# Reshaping a nanobody against an archaeal helix-turn-helix protein

A phenylalanine near the end of a helix, with a second one right beside it, marks this site on a helix-turn-helix type 11 domain-containing protein from an uncultured archaeon. All structures and effects described here came from prediction, and no binding was measured.

Target sequence: MRRSSLDIKKAILTVLKKEGEVSLRELDIKVNTNYKTIREQVKELEFFKQVEIIKHEKSEKTGRPFTSVKLTE

Starting nanobody: QVQLQESGGGLVQAGGSLRLSCAASGSNFSTEFFGWYRQAPGKEREFVATIKSDGSTNYADSVKGRFTISRDNAKNTVYLQMNSLKPEDTAVYYCAVIKVNYEIPGNMKYYWGQGTQVTVSS

Structure prediction before any mutation:
């Protein structure tokens, strides 16, 4: 049976609960899916105020912008 | 217990339109969130559109501008107007009640209808 979008949402929330704020790229890797799927699932979760999307202008590591996600407080 | 019954599916030519209905019973319809999801053979069920109790909406990129979700609280019914249909829209379409437990962060639950088939021929 293929993993459902509901299972992917549960995996996302589990990672965020354990690790706090996680970049979209790290979330994609840890949930083991693809970037398009992660973006869509996070957008739905944000719509229902389950997560917050945080845009960072400059990474300390790369100097480039990136996006991260955390559970809504 | 909430019961959902989808209707309005069928066979339609590409470029055509369909309007799906989802009749809800056994719930406080006006305070609940609803969504439409779809599943093609061999694929995962995917998000199409959602609507909150305040009327705000969210759409998948693939359907934005072509599909419209709406609700009629007097009729306890959620609709999906599908315009400019493409063969890629072929799927079983499911209505869902989406329950969010704000006392337990990250707790979302989906309660599904039985589905209605939409087939878009070229």
């Amino acid at each position: 049976m293929r993993r459902s979008s509901l299972d992917i949402k549960k995996a996302i929330l589990t990672v965020l609960k354990k690790e706090g704020e996680v970049s979209l790229r790290e979330l994609d890797i840890k949930v083991n899916t693809n970037y398009k799927t992660i973006r869509e699932q996070v957008k739905e979760l944000e719509f229902f105020k389950q997560v917050e999307i945080i845009k960072h202008e400059k990474s300390e590591k790369t100097g480039r912008p990136f996006t991260s996600v955390k559970l809504t407080e | 217990q909430v019961q959902l019954q989808e209707s309005g599916g069928g066979l339609v030519q590409a470029g055509g339109s369909l309007r799906l209905s989802c009749a809800a019973s056994g719930s406080n319809f006006s305070t609940e969130f609803f969504g439409w999801y779809r599943q093609a053979p061999g694929k995962e069920r995917e998000f199409v559109a959602t609507i909150k109790s305040d009327g705000s909406t969210n759409y998948a990129d693939s359907v934005k501008g072509r599909f419209t979700i709406s609700r009629d609280n007097a009729k306890n019914t959620v609709y999906l107007q599908m315009n400019s249909l493409k063969p890629e829209d072929t799927a079983v379409y499911y209505c869902a009640v989406i329950k969010v437990n704000y006392e337990i962060p990250g707790n979302m639950k989906y309660y599904w209808g039985q589905g209605t088939q939409v087939t878009v021929s070229s």

Residues are numbered sequentially along each chain, without an antibody numbering scheme. At the start, the binder's CDR2 lay against target Phe47, while CDR1 and CDR3 met target Phe48. Each round mutated the best design so far, called the parent.

## Round 1: K52T and N58S

In the predictions, K52T with N58S appeared to be neutral. Binder Lys52 had touched both target phenylalanines and hydrogen-bonded to the backbone of Phe47, whose ring also met binder Asn58. The variant could not be placed reliably, so the fate of those contacts was unknown. The parent stayed.

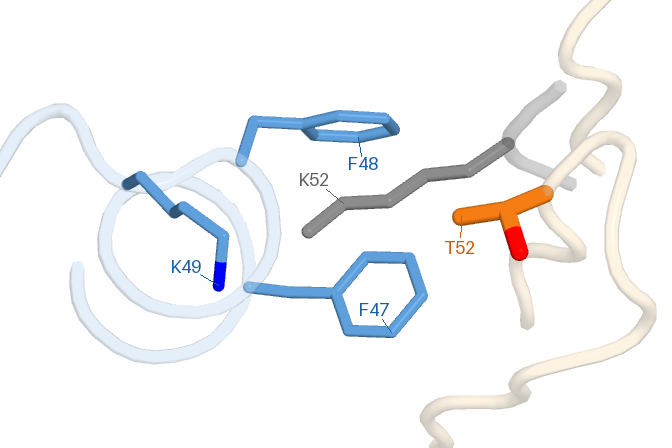
K52T near target Phe47, Phe48 and Lys49, with the old side chain gray, the new one orange and target residues blue. Only one of the repeated predictions is pictured each time, with dashes for its possible hydrogen bonds; some don't hold up in repeat predictions, and the text doesn't count them.

## Round 2: N58F and Y59W

Modelling N58F with Y59W suggested essentially unchanged binding. Binder Phe58 reached target Lys43 and Glu44 as well as Phe47, but Trp59 lost the backbone hydrogen bond that Tyr59 had made to target Lys43. Gain and loss may have cancelled, and neither mutation was kept.

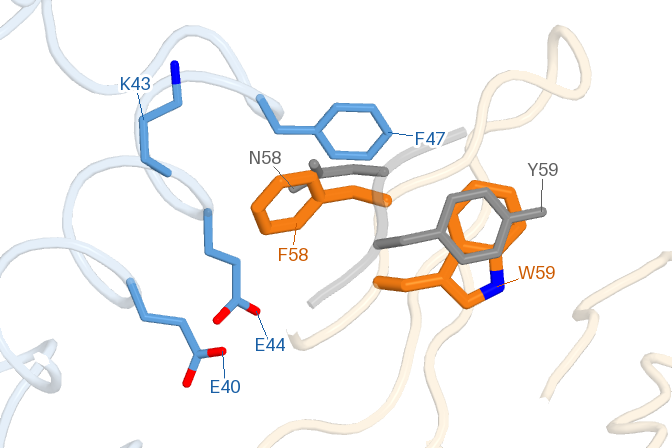
N58F and Y59W beside target Glu40, Lys43, Glu44 and Phe47.

## Round 3: S56I and N58T

Adding S56I and N58T was expected to make binding little different. Binder Ile56 rested against target Phe47, which serine had only grazed, while Thr58 simply maintained asparagine's contact with that ring. The binder's Glu44 lost touch with target Arg2. The pair was set aside.

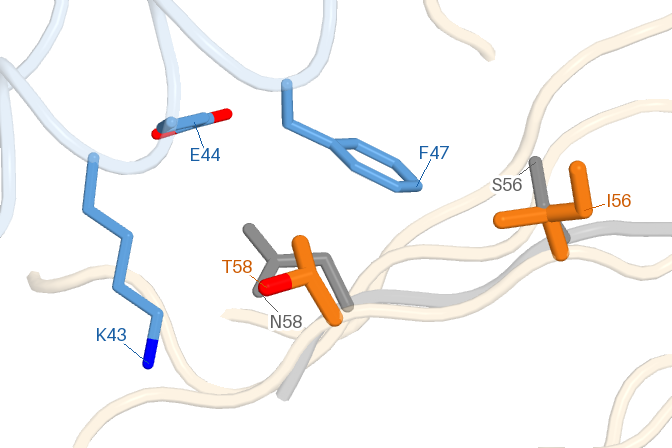
S56I and N58T near target Lys43, Glu44 and Phe47.

## Round 4: Y110F

The Y110F variant was predicted to bind about as well as the parent. Binder Tyr110 had lain against target Leu6 and Lys9 and hydrogen-bonded to target Glu44. Removing its hydroxyl seemed to cost little, although the variant's placement was too uncertain to show why. Tyrosine remained.

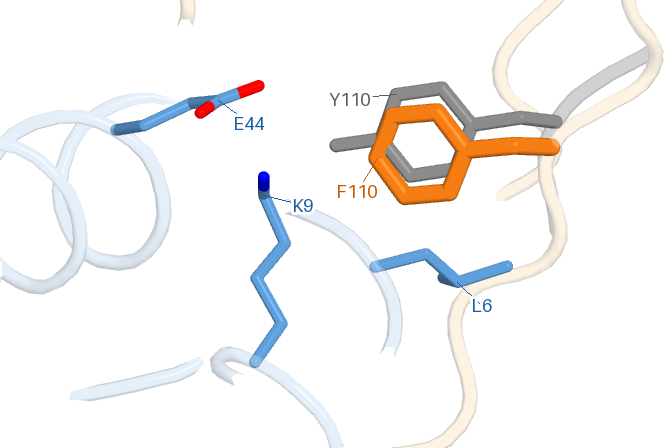
Y110F with target Leu6, Lys9 and Glu44.

## Round 5: T57S and N58K

As computed, T57S with N58K appeared to be neutral. Binder Thr57 had brushed target Phe47, and Asn58 had sat against it. No dependable arrangement emerged for the new residues, and the starting design remained the parent.

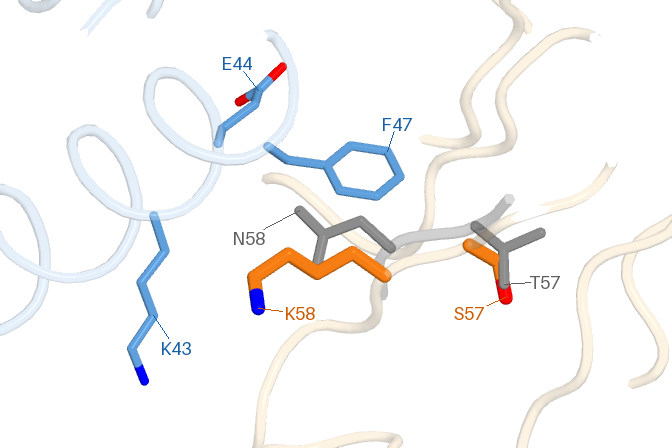
T57S and N58K near target Lys43, Glu44 and Phe47.

## Round 6: N58L

Modelling N58L suggested better binding to the target. Binder Leu58 kept the contact with target Phe47 and extended to Lys43, while binder Tyr102 picked up target Lys49. Leucine plausibly suited a surface formed by an aromatic ring and the hydrocarbon stem of a lysine. Phenylalanine had also reached that surface, but with Y59W clouding its effect. N58L entered the parent.

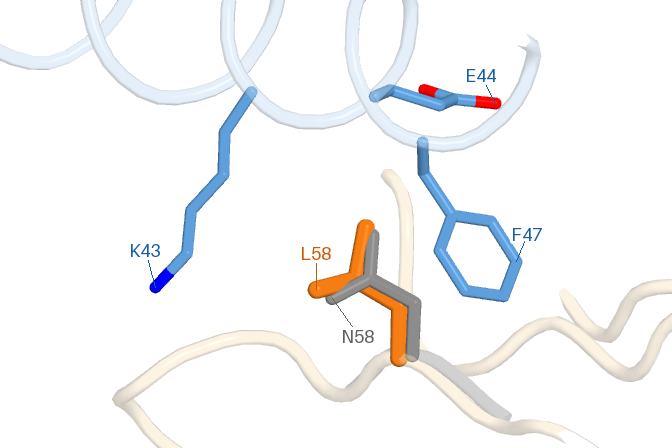
N58L beside target Lys43, Glu44 and Phe47.

## Round 7: F33L and P105L

Adding F33L and P105L was expected to make binding tighter. Binder Leu33 met target Phe48 as phenylalanine had, while Leu105 settled against target Gln50 and Leu71, in a region proline had only skimmed.

Elsewhere, binder Asp61 gained a salt bridge to target Arg39, and binder Met108 traded target Gln50 for Leu6 and Lys9. Binder Lys52 left target Phe48, and Tyr110 lost its hydrogen bond to target Glu44. The new leucine-to-leucine contact may have helped, but neither mutation was tested alone. Both were carried forward.

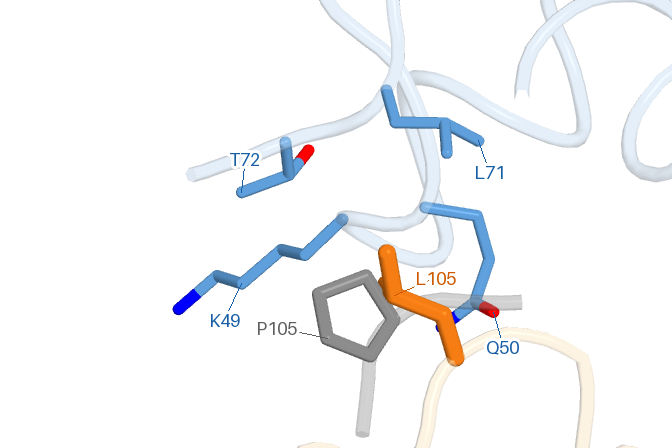
P105L among target Lys49, Gln50, Leu71 and Thr72.

## Round 8: L58N

The L58N variant was a weaker predicted binder than the parent. Binder Leu58 had by now spanned target Lys43, Glu44 and Phe47, whereas asparagine touched only Phe47. This reversal supported the inference that broader nonpolar coverage helped here, and leucine stayed.

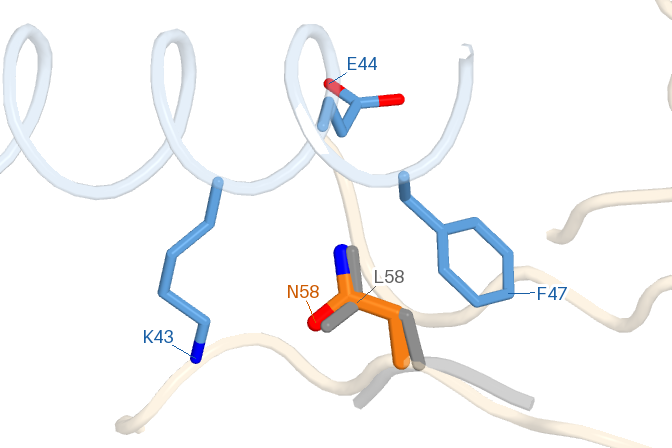
L58N beside target Lys43, Glu44 and Phe47.

## Round 9: T50W and S56F

In the predictions, T50W with S56F appeared to compromise binding severely. Binder Thr50 had fitted against both target phenylalanines, with Ser56 at the fringe of Phe47. Two large rings may have crowded this area, though the variant had no trustworthy placement to confirm that. Both were discarded.

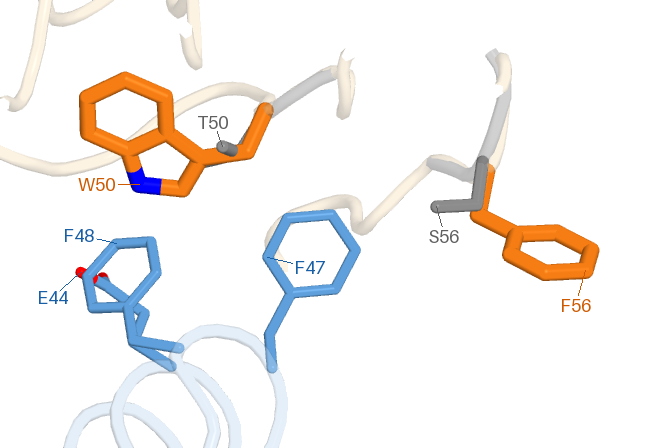
T50W and S56F near target Glu44, Phe47 and Phe48.

## Round 10: K52I and Y110H

Modelling K52I with Y110H suggested much poorer binding. Binder Lys52 had hydrogen-bonded to the backbone of target Phe47, close to the like charge of target Lys49. Binder Tyr110 had touched target Leu6 and hydrogen-bonded to Lys9. Isoleucine removed the charge but had no side-chain hydrogen-bond donor, and histidine offered less reach than tyrosine. Either could have mattered, since the new contacts could not be resolved. The parent was retained.

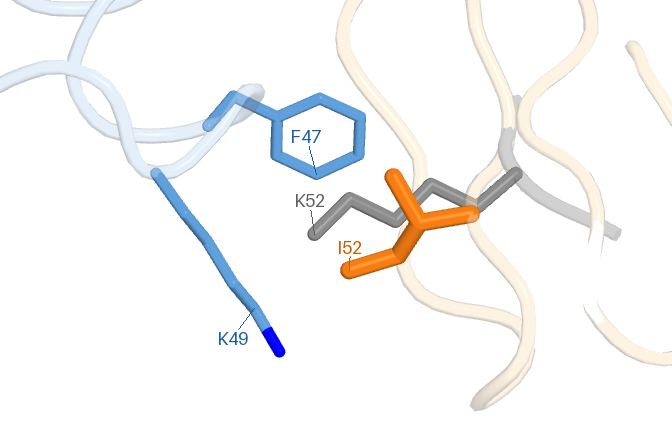
K52I with target Phe47 and Lys49.

## Round 11: S56W and I98F

Adding S56W and I98F was expected to make binding far weaker. Binder Ser56 had lightly touched target Phe47, and Ile98 had nestled against Phe48. Excess bulk was again a possible cause, but no reliable complex was obtained. The pair was dropped.

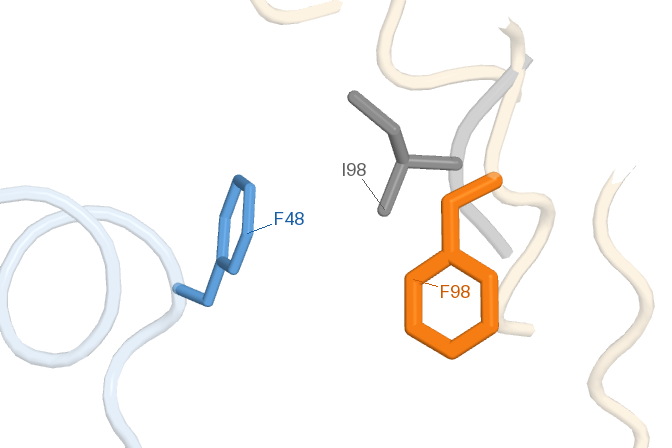
I98F beside target Phe48, with the variant laid onto the parent's pose.

## Round 12: K52R and N107S

The variant with K52R and N107S was a stronger predicted binder than the parent. Binder Arg52 preserved lysine's contact and backbone hydrogen bond with target Phe47, still near target Lys49. Ser107, like asparagine, only grazed target Gln50. Binder Leu105 exchanged target Gln50 for Leu13, and Met108 regained Gln50. The mutated residues' own contacts did not explain the gain, but both joined the parent.

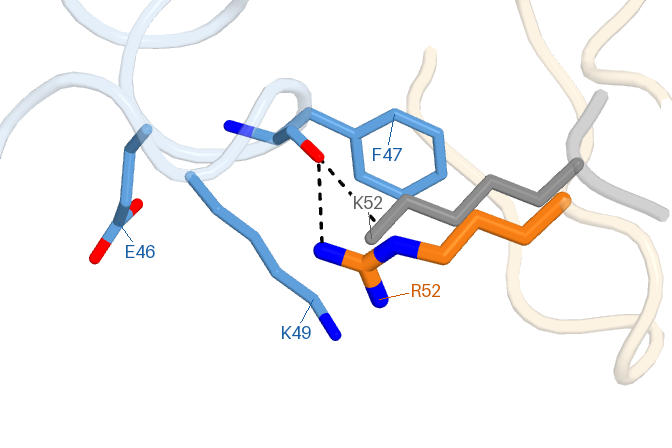
K52R near target Glu46, Phe47 and Lys49.

## Round 13: I104L and G106K

As computed, I104L with G106K appeared to weaken binding greatly. Binder position 104 lost its faint contact with target Gln50. Binder Lys106 hydrogen-bonded to target Thr72 and touched Gln50, but lacked glycine's backbone bond to Gln50. Binder Leu58 and Asp61 both let go of target Lys43, and Val100 left target Phe48. These wider losses probably outweighed the new bonds, and the pair was rejected.

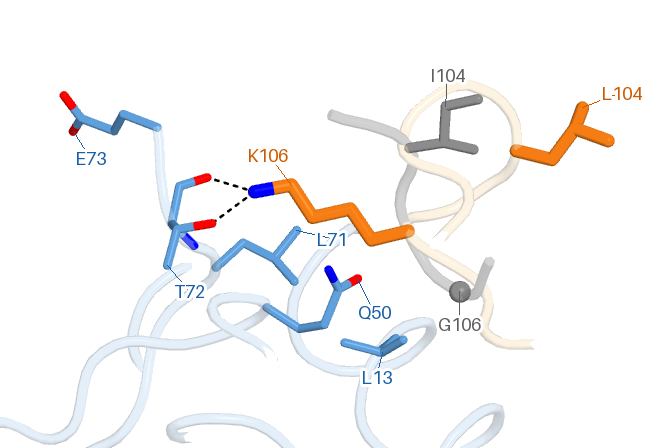
I104L and G106K near target Leu13, Gln50, Leu71, Thr72 and Glu73.

## Round 14: N28T and T57I

Modelling N28T with T57I suggested better binding. Binder position 28 had no consistent target contact before or after, and position 57 stayed at the margin of target Phe47. Binder Leu33 and Ser56, however, now both leaned on that ring, so the benefit may have been indirect. Both mutations were kept.

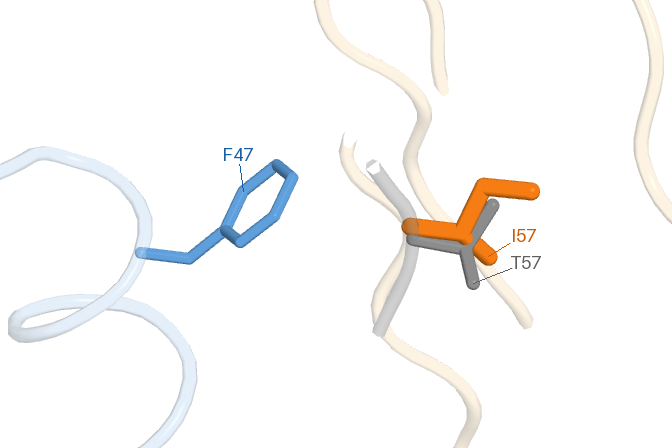
T57I beside target Phe47.

## Round 15: T50M and G106L

Adding T50M and G106L was expected to make binding weaker. Binder Met50 reached target Phe48 in addition to Phe47. Leu106 retained the backbone bond to target Gln50 and met target Leu6, Lys9, Lys10 and Leu13. Yet binder Tyr37 lost its hydrogen bond to target Glu44, binder Glu44 left target Arg2, and binder Met108 left target Leu6. The added bulk seemed to displace established contacts, and the parent stood.

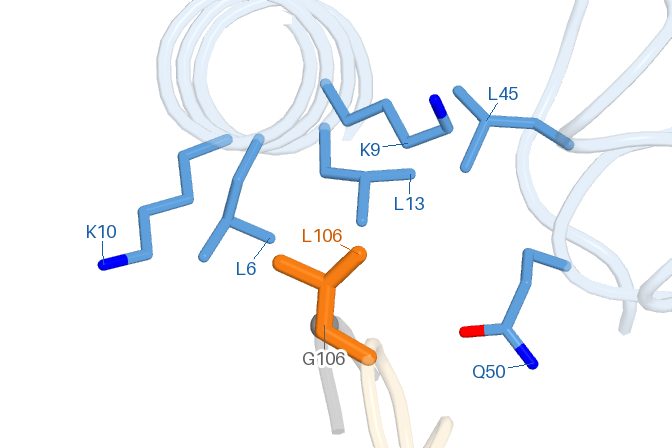
G106L among target Leu6, Lys9, Lys10, Leu13, Leu45 and Gln50.

## Round 16: Y102R and Y110W

The variant with Y102R and Y110W was a weaker predicted binder than the parent. Binder Tyr102 had covered target Phe48 and Lys49, whereas arginine merely brushed Gln50. Binder Trp110 touched target Lys9 and Phe48 but gave up tyrosine's Leu6 contact and Lys9 hydrogen bond. Either loss could have contributed, and both tyrosines stayed.

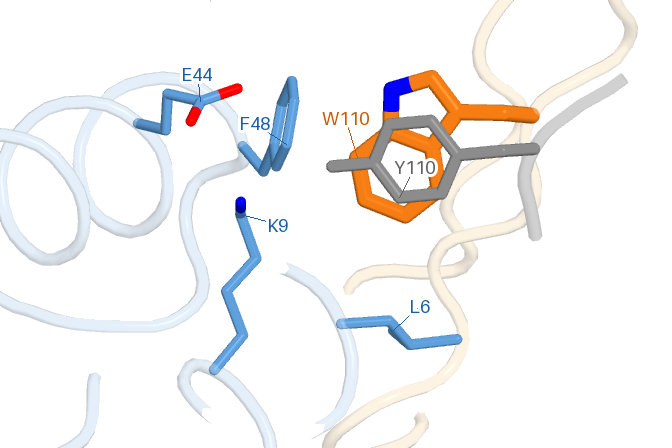
Y110W with target Leu6, Lys9, Glu44 and Phe48.

## Round 17: L105V and Y110L

In the predictions, L105V with Y110L appeared to compromise binding badly. The shorter binder Val105 held target Leu71 but lost Leu13. Binder Leu110 scarcely reached target Leu6 and could not hydrogen-bond to Lys9. Binder Val100 and Tyr102 also came away from target Phe48, suggesting a general loosening of CDR3. Neither mutation was kept.

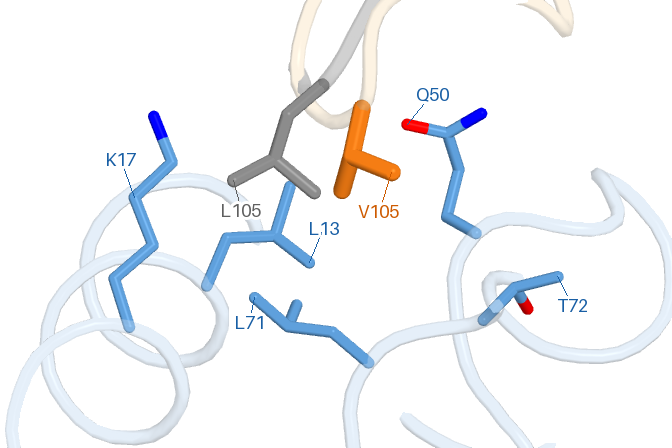
L105V near target Leu13, Lys17, Gln50, Leu71 and Thr72.

## Round 18: I57F and L105K

Modelling I57F with L105K suggested roughly unchanged binding. Binder Phe57 remained peripheral to target Phe47. Binder Lys105 lost target Leu13 but kept Leu71, touched Gln50 and hydrogen-bonded to Thr72. These polar contacts may have compensated for the lost nonpolar one. The parent stayed.

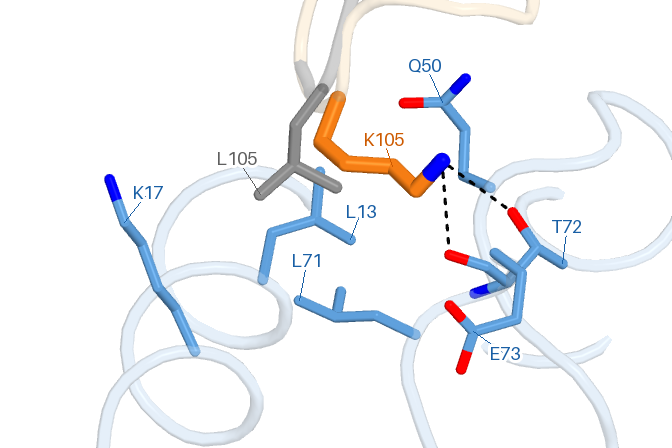
L105K near target Leu13, Lys17, Gln50, Leu71, Thr72 and Glu73.

## The resulting design

The best design came from round 14 and carried N28T, F33L, K52R, T57I, N58L, P105L and N107S. It was predicted to bind far better than the starting nanobody, with a confidently modelled interface.

Final sequence: QVQLQESGGGLVQAGGSLRLSCAASGSTFSTELFGWYRQAPGKEREFVATIRSDGSILYADSVKGRFTISRDNAKNTVYLQMNSLKPEDTAVYYCAVIKVNYEILGSMKYYWGQGTQVTVSS

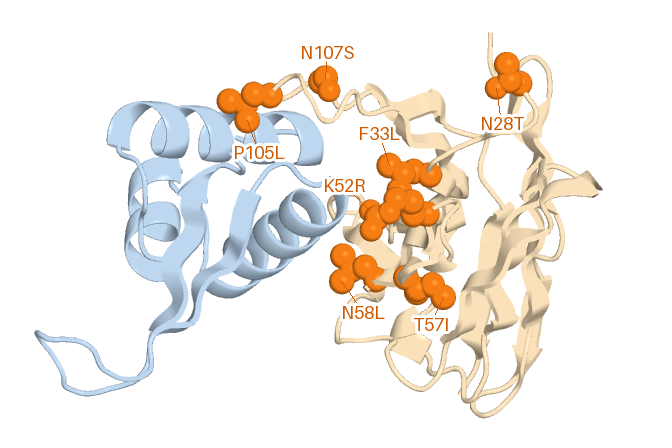
The final complex, with the target pale blue, the binder pale orange and side chains that differ from the start as orange spheres.

## What this target wants

The predictions favored close coverage of target Phe47 and Phe48. Binder Leu33 touched both, while Thr50, Arg52, Ser56 and Leu58 surrounded Phe47, and Ile98, Val100, Tyr102 and Met108 surrounded Phe48. Leucine at 58 had the clearest support, having been tested alone in both directions. Position 52 seemed suited to a long hydrogen-bond donor, and position 105 to a side chain long enough to reach target Leu71 and residues around it.

The favored design also held polar anchors: binder Tyr37 to target Glu44, binder Gly42 and Glu44 to target Arg2, binder Asp61 to target Arg39 and Lys43, binder Gly106 to target Gln50, and binder Tyr110 to target Lys9.

The predictions disfavored pairs that placed large aromatics at binder positions 50, 56 and 98, enlarged Gly106, or replaced Tyr110 with histidine, tryptophan or leucine, although individual blame remained uncertain. Above all, they argued against gaining new contacts at the expense of the existing interface.